# Shaping a minibinder against ribosomal protein uS7

The target is small ribosomal subunit protein uS7 from Chloroherpeton thalassium, and the starting design is a helical minibinder of 84 residues.

Target sequence: MRRKAASKRLTLTDQRFNDEIIYRLINAVMIDGKKSVATKVVYDAMDIVGEKSEESALDVFHKAMTNISPVVEVRGKRVGGATYQIPMEVRAERRVALALRWLKKYSESRSGKSMATRLAAEILDASNSQGSAVKKREEVHKMAEANKAFSHFRF

Starting design: SEEYEREIEELRRQLGEGSEAAEQIVRLLKRFLREKSEESWNEFMKELIKFYVDNGVNPMKLVIAIFKDAGIEPDEEALLKTFE

Predicted structure:
Amino acid sequence: MRRKAASKRLTLTDQRFNDEIIYRLINAVMIDGKKSVATKVVYDAMDIVGEKSEESALDVFHKAMTNISPVVEVRGKRVGGATYQIPMEVRAERRVALALRWLKKYSESRSGKSMATRLAAEILDASNSQGSAVKKREEVHKMAEANKAFSHFRF
Amino acid sequence: SEEYEREIEELRRQLGEGSEAAEQIVRLLKRFLREKSEESWNEFMKELIKFYVDNGVNPMKLVIAIFKDAGIEPDEEALLKTFE
Repeated sequence: MRRKAASKRLTLTDQRFNDEIIYRLINAVMIDGKKSVATKVVYDAMDIVGEKSEESALDVFHKAMTNISPVVEVRGKRVGGATYQIPMEVRAERRVALALRWLKKYSESRSGKSMATRLAAEILDASNSQGSAVKKREEVHKMAEANKAFSHFRF
Repeated sequence: SEEYEREIEELRRQLGEGSEAAEQIVRLLKRFLREKSEESWNEFMKELIKFYVDNGVNPMKLVIAIFKDAGIEPDEEALLKTFE
């Protein structure tokens, strides 16, 4: 029996860095389908990162993403009308999705003139294990640890 | 009691400006001990974790003191290890 050849997989990447995660960041920043505006914001941010670092902007960005990506979280489960917080390992695809969501959210919360400036600052901070997105990762991880440790004091 | 007040003052000394945050933990834990609801527990836990992440100071001696003042004997070793 002849199997159909697997469809050629297209890895969606951005045009400047040829990077999948940069492509996903552009989509995450995009408002109202305005991809060219989001692309300019992300590329301007990467220019700032490159100017302020001896490492390449792309290397700094991936270091930042690693430092933001969570490996465990709590998830609420409803049992008999009560909600329990259960520590669970975060699946790889969700790790990237959460890191991008937090990078965007906490960049938007920063002071600064432009989104590009704020995004660059958050990327640089995260690459040094600092900033609000990395703090969110720490909160999520510590919440999972604490829920395990406090289990016998719940109710 | 005097025990948890000492722990609050020690945390204030360590943080300089952290006395408001430590008092928030006290209020939320006392609310949980009164109400014993999922909501009050989740609010306490959220603020406890935020305090630790924001300040880098182990809050468990304070939590233990509040439990003891309320007549609850916690597993102190397990609690202290949570934020080591």

The binder sits against the target's C-terminal helix and tail. Binder helix 3 runs along the site, with V53 near target K135, E138 and E139, and E38 reaching target T83 on a neighboring strand. Binder W41, M45, L48, M60, V63, F67 and L79 surround target F150.

All structures and binding effects here are inferred by computation, and none has been observed. Each variant is compared with the reference, the best design up to that point, and all replacements are in the binder.

## K36M/M45F/L48K

What does K36M/M45F/L48K do to the starting design? It is computed to be strongly unfavorable, and no reliable pose emerges. In helix 3, M45 had rested against target M143, A146, N147 and F150, and L48 against F150, while loop residue K36 only grazed target F155. A rigid ring and a charge may both fit poorly around F150, though their effects cannot be separated.

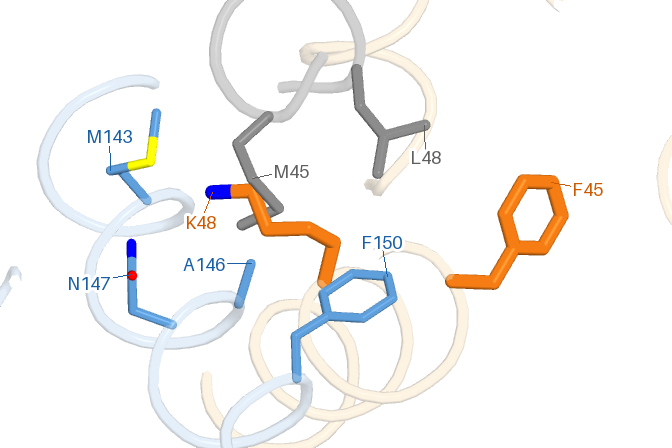
M45F and L48K overlaid on the earlier pose near target M143, A146, N147 and F150, with old side chains gray, new ones orange and target residues blue. In every panel, a dashed line is a polar contact in that particular model; a bond that most other predictions lack is treated as absent in the text.

## F32E

How does F32E, in helix 2, fare? This replacement is computed to be strongly unfavorable, leaving the binder's placement uncertain. F32 only brushed target F153 and F155, so lost contact explains little. The ring may support the binder's own fold, or a carboxylate may be unwelcome beside these aromatic residues.

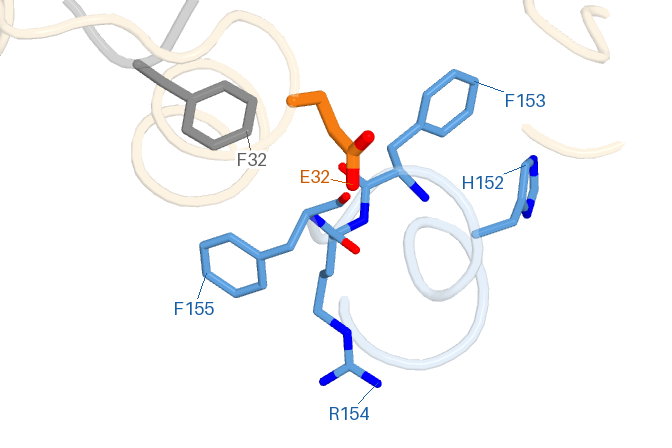
F32E overlaid on the earlier pose near target H152, F153, R154 and F155.

## E38V/D75W

What follows from E38V/D75W? The pair is computed to be unfavorable, with no dependable pose. E38, in helix 3, lay against target A82, T83 and F155 and hydrogen-bonded to the T83 backbone, which a valine side chain cannot do. Loop residue D75 had only skimmed target H152 and F153, and tryptophan's effect there is unresolved.

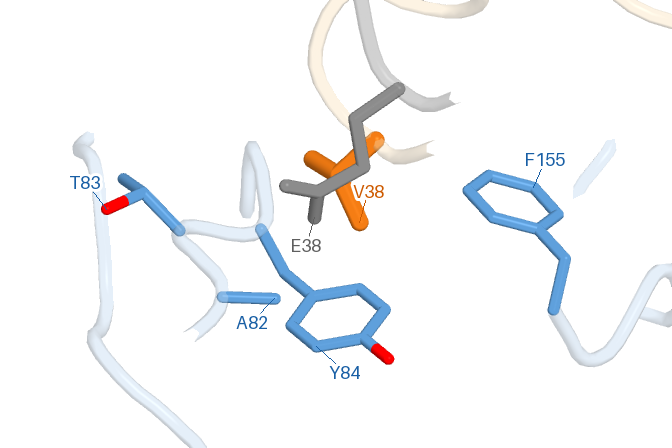
E38V with target A82, T83, Y84 and F155.

## K50R/D54N/V63R

How does K50R/D54N/V63R compare? It is computed to be very unfavorable and yields no trustworthy pose. In helix 3, K50 had no steady target contact, and D54N removes a like charge near target E139. Any relief may be outweighed in helix 4, where a long, charged arginine replaces the V63 that met target F150.

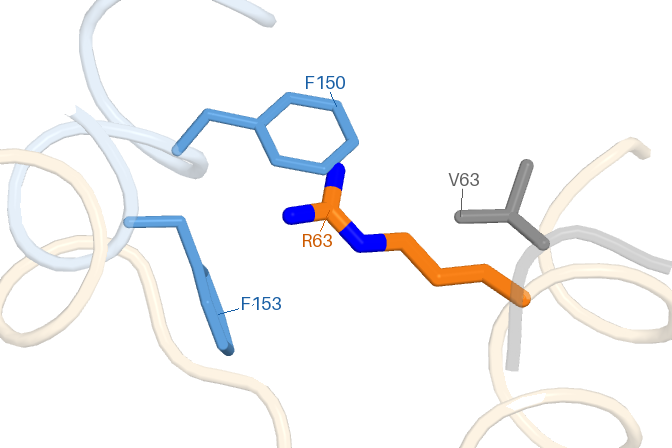
V63R overlaid on the earlier pose near target F150 and F153.

## K36I/D54E/F83I

What comes of K36I/D54E/F83I? The combination is computed to be strongly unfavorable, and its docking is unresolved. K36 was marginal to the interface, and D54E retains the negative charge that sat near target E139. Binder F83, in helix 5, had leaned on target K142, and isoleucine may cover that long side chain less well.

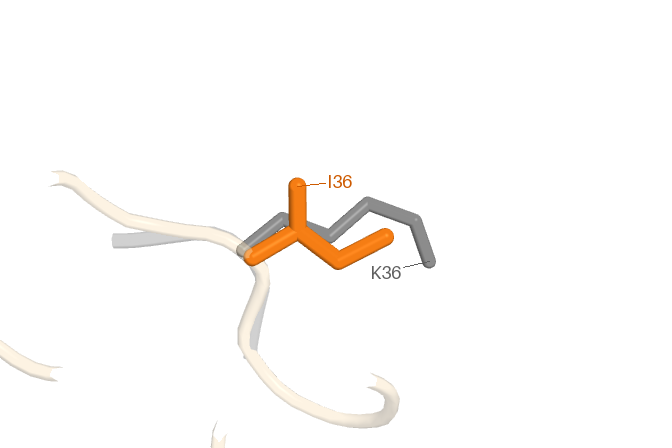
K36I overlaid on the earlier pose, with no target residue close enough to draw.

## G56K/T82V

What is the effect of G56K/T82V? This pair is computed to be strongly favorable and becomes the reference. Loop residue G56 had no steady target contact, whereas K56 forms a salt bridge with target E138. In helix 5, V82 keeps threonine's backbone hydrogen bond to target K142 and its contact with A146, and adds E145. Binder W41 also gains target F155, and binder F67 gains F153. Charge pairing and a methyl in place of a hydroxyl could both contribute.

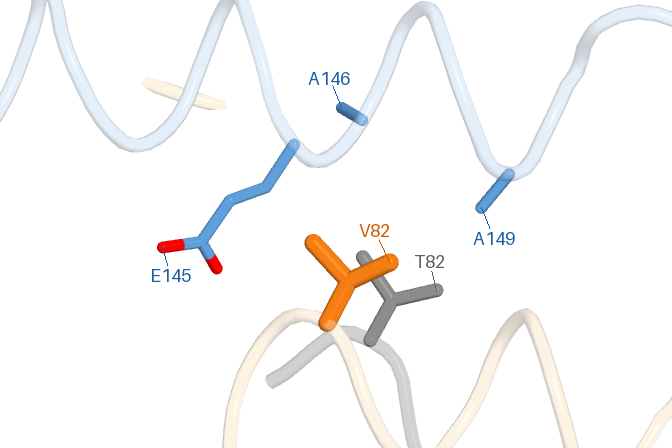
T82V with target E145, A146 and A149.

## K56R/F67T/V82D

Where does K56R/F67T/V82D lead? The result is computed to be unfavorable. R56 preserves the bridge to target E138, but T67, in helix 4, loses target F150 and retains only F153. D82 trades target K142, E145 and A146 for A149, perhaps because its charge is repelled by E145. Binder F83 gains target A146, while binder I72 loses F153.

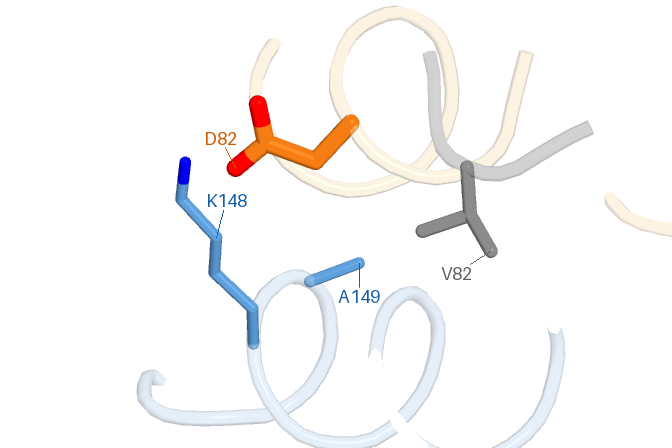
V82D near target K148 and A149, with the old binder overlaid on the new pose.

## L48E/A78Q

And L48E/A78Q? Together they are computed to be highly unfavorable. Q78, in helix 5, makes fuller contact with target A149 than alanine did, but E48 hardly reaches target F150, which leucine had covered. Binder W41 shifts from target F155 to R154, and binder M45 loses N147. Placing a charge in the hydrophobic cluster is the likelier cost.

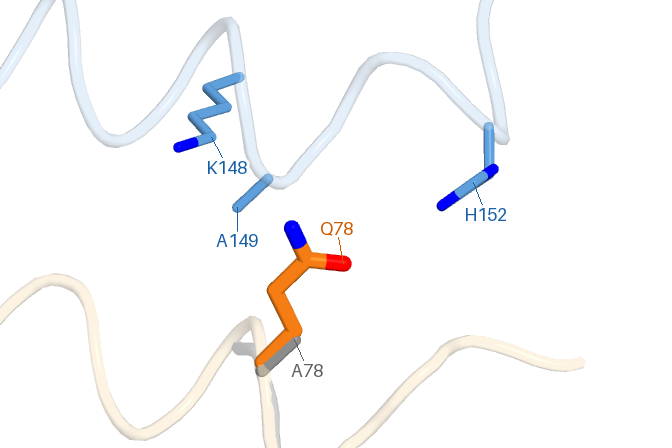
A78Q with target K148, A149 and H152.

## F32K/F44S/D54E

What happens with F32K/F44S/D54E? This variant is computed to be strongly unfavorable, and no credible pose is found. In the reference, F32 contacts target F155, helix 3 residue F44 grazes F150, and D54 bridges to K135 while remaining near E139. Exchanging both rings for polar side chains may weaken the binder's core as well as its interface.

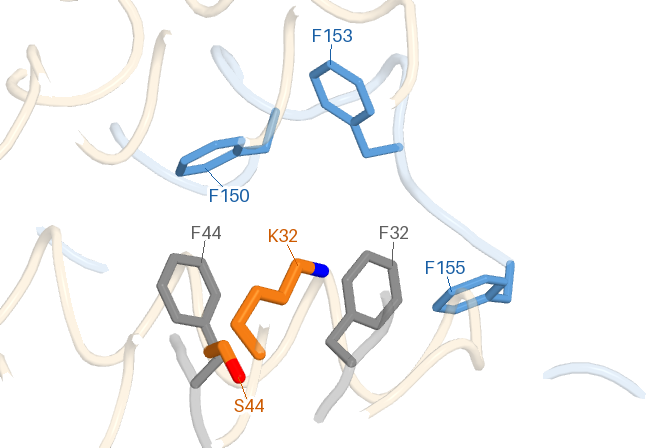
F32K and F44S overlaid on the earlier pose near target F150, F153 and F155.

## F32T/V53E

How does F32T/V53E turn out? It is computed to be unfavorable. T32 loses the ring's contact with target F155. E53 gives up valine's contacts with target K135, E138 and E139 for a salt bridge to K142. Binder E38 gains a bridge to target R154, but binder K56 loses its bridge to E138. The new ion pairs apparently do not repay these losses.

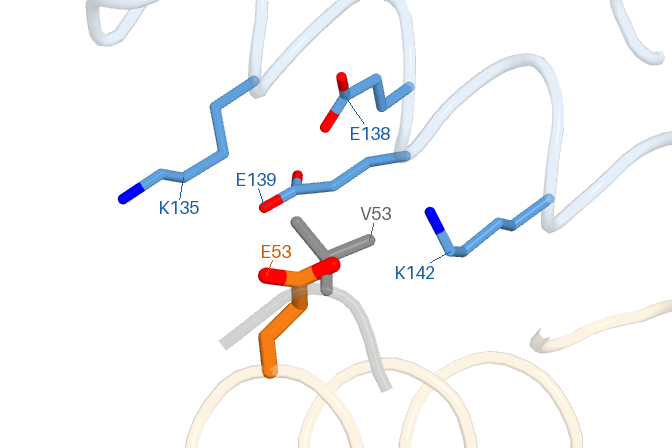
V53E with target K135, E138, E139 and K142.

## S37Y/E38S

What about S37Y/E38S? These neighboring replacements are computed to be very unfavorable, and the complex has no reliable arrangement. Loop residue S37 had brushed target F155, and E38 had rested on target T83. Serine may be too short to reach the target strand, or tyrosine may crowd the tail.

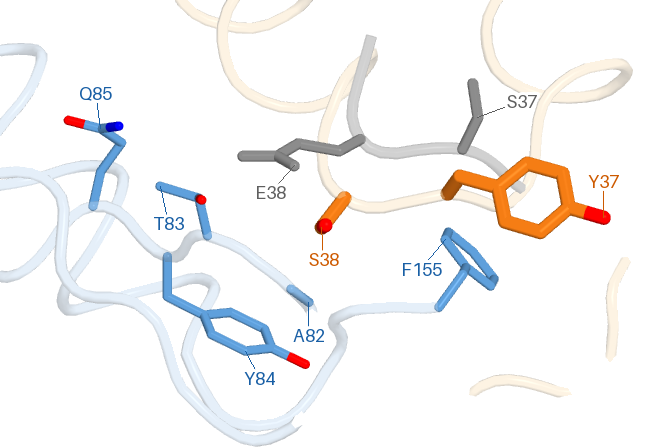
E38S and S37Y with target A82, T83, Y84, Q85 and F155.

## K36L

What does K36L do alone? The replacement is computed to be unfavorable. Leucine, like lysine, only grazes target F155, and binder V63 loses target F150. These contacts offer no clear explanation, although an exposed loop may prefer a polar side chain.

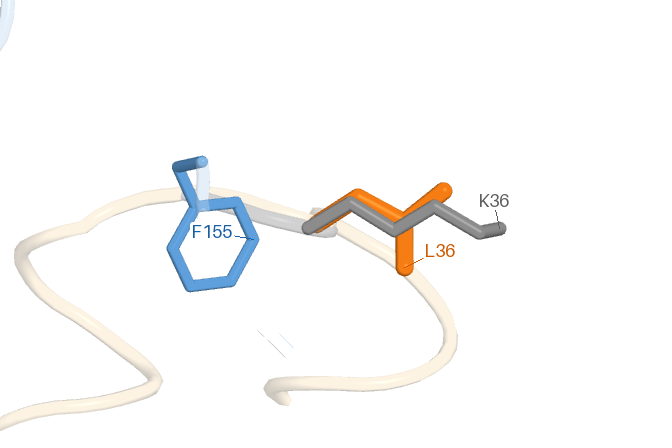
K36L with target F155.

## K36R/I49V/D75P

How does K36R/I49V/D75P perform? It is computed to be favorable, and all three replacements enter the reference. R36 still only skims target F155, and V49, in helix 3, keeps isoleucine's contacts with target E139, K142 and M143. Where D75 had no steady contact, P75 meets target F153, although binder V63 loses F150. Proline may stiffen the loop while offering a nonpolar surface, but its contribution is not isolated.

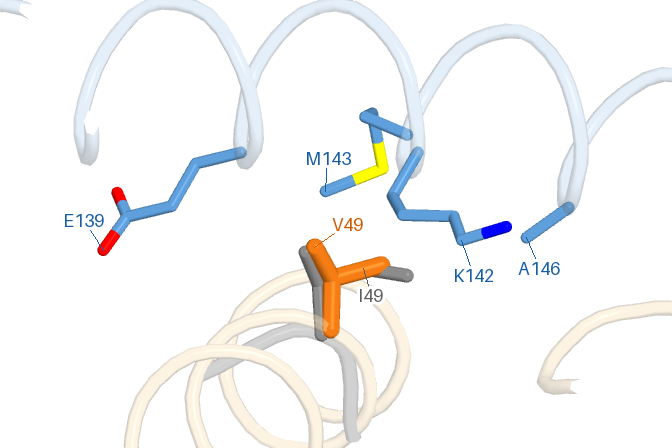
I49V with target E139, K142, M143 and A146.

## W41M

What does W41M change in helix 3? This replacement is computed to be favorable and is carried forward. Tryptophan touched target F150 and F155, whereas methionine touches F150 and R154. Binder F44 now settles against F150 too, suggesting that the slimmer, flexible side chain lets the cluster close more snugly.

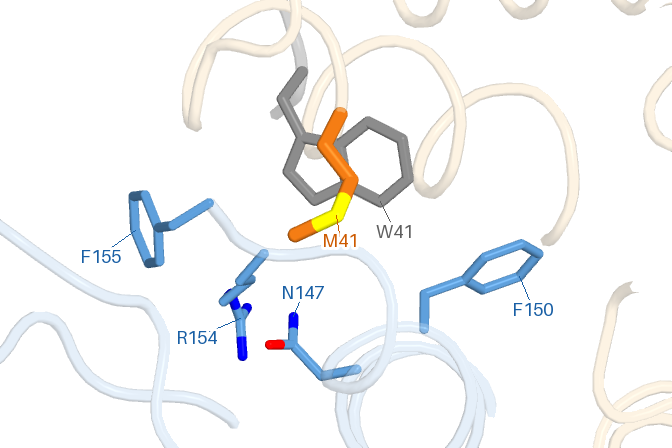
W41M with target N147, F150, R154 and F155.

## E38L/F44Q/A78V

What results from E38L/F44Q/A78V? The set is computed to be strongly unfavorable, without a convincing pose. In the reference, E38 contacts target Y84, R154 and F155 and forms a salt bridge with R154, which leucine cannot reproduce. Q44 puts an amide where a ring met target F150. A78 had only grazed target A149, so the other positions are the likelier causes.

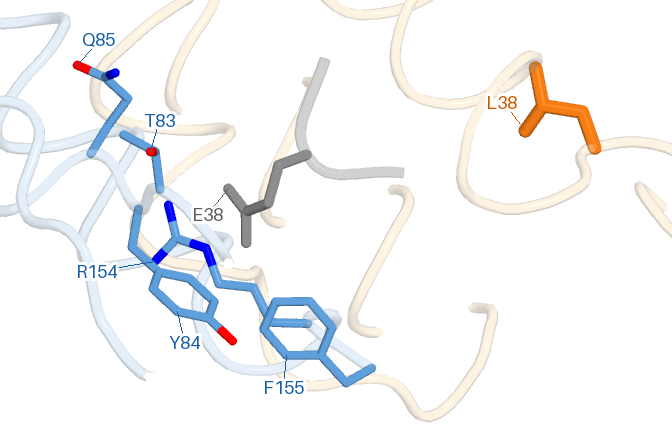
E38L overlaid on the earlier pose near target T83, Y84, Q85, R154 and F155.

## E38D/P75F/V82I

How does E38D/P75F/V82I measure up? It is computed to be markedly unfavorable. D38 keeps the charge but loses the bridge to target R154 and scarcely reaches Y84 and F155, suggesting that length matters. F75 retains proline's contact with target H152 but not F153, while I82 preserves valine's contacts. Binder I72 and P74 gain contact with the target's tail, but binder F44 loses F150, and M45 loses A146 and N147.

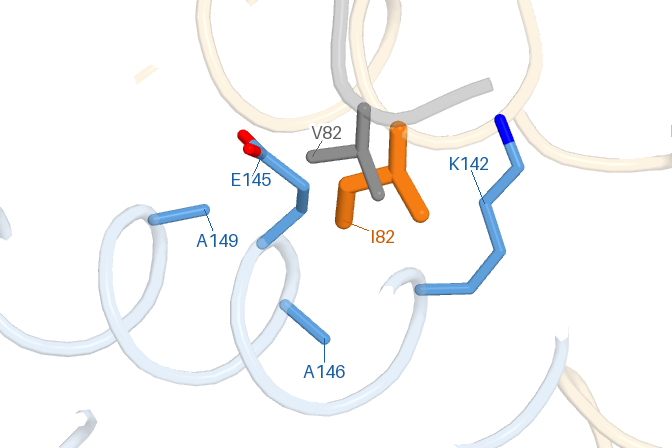
V82I with target K142, E145, A146 and A149.

## N42Q/V49I/P75D

What is the outcome of N42Q/V49I/P75D? This variant is computed to be unfavorable. In helix 3, Q42 turns asparagine's glancing contacts into a fuller one with target Q85 and a hydrogen bond to N147. I49 touches the same target residues as valine, while D75 gives up proline's contacts with target H152 and F153. That loss may outweigh the new hydrogen bond.

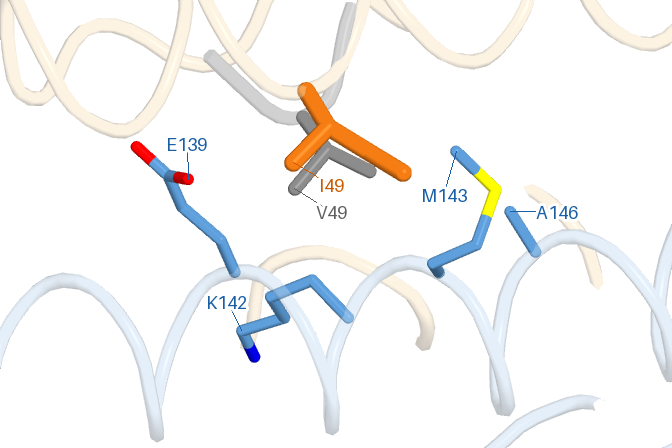
V49I with target E139, K142, M143 and A146.

## The resulting design

The best design overall carries K36R/W41M/I49V/G56K/D75P/T82V. It is computed to be far more favorable than the start, with a confidently predicted interface.

Final design: SEEYEREIEELRRQLGEGSEAAEQIVRLLKRFLRERSEESMNEFMKELVKFYVDNKVNPMKLVIAIFKDAGIEPPEEALLKVFE

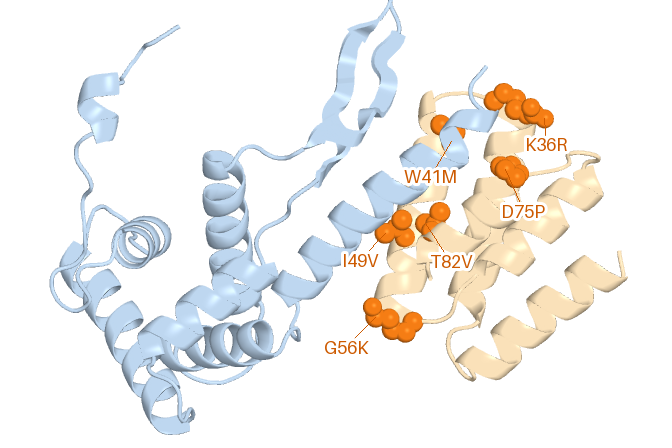
The final complex, with the target pale blue, the binder pale orange and side chains that differ from the start as orange spheres.

## What this target wants from a binder

The predictions favor a hydrophobic pocket around target F150, built from binder M41, F44, M45, L48, M60, V63, F67 and L79, with methionine preferred to tryptophan at 41. Binder F32, F67 and P75 extend the nonpolar surface to target F153. Along the target helix, the favored design places valines at 49, 53 and 82, and F83 against target K142.

Charges are favored at the edges, where binder K56 pairs with target E138, and binder E38 is long enough to reach target R154. Binder position 36 is better served by lysine than leucine, and holds arginine in the final design.

The predictions argue against charged or polar replacements at binder positions 32, 44, 48, 63 and 67, acids at 53 and 82, and shortening or neutralizing E38. Most of these were tested alongside other replacements, so the pattern is firmer than any single assignment: preserve the nonpolar contact around the target's phenylalanines, and add salt bridges only where they leave it intact.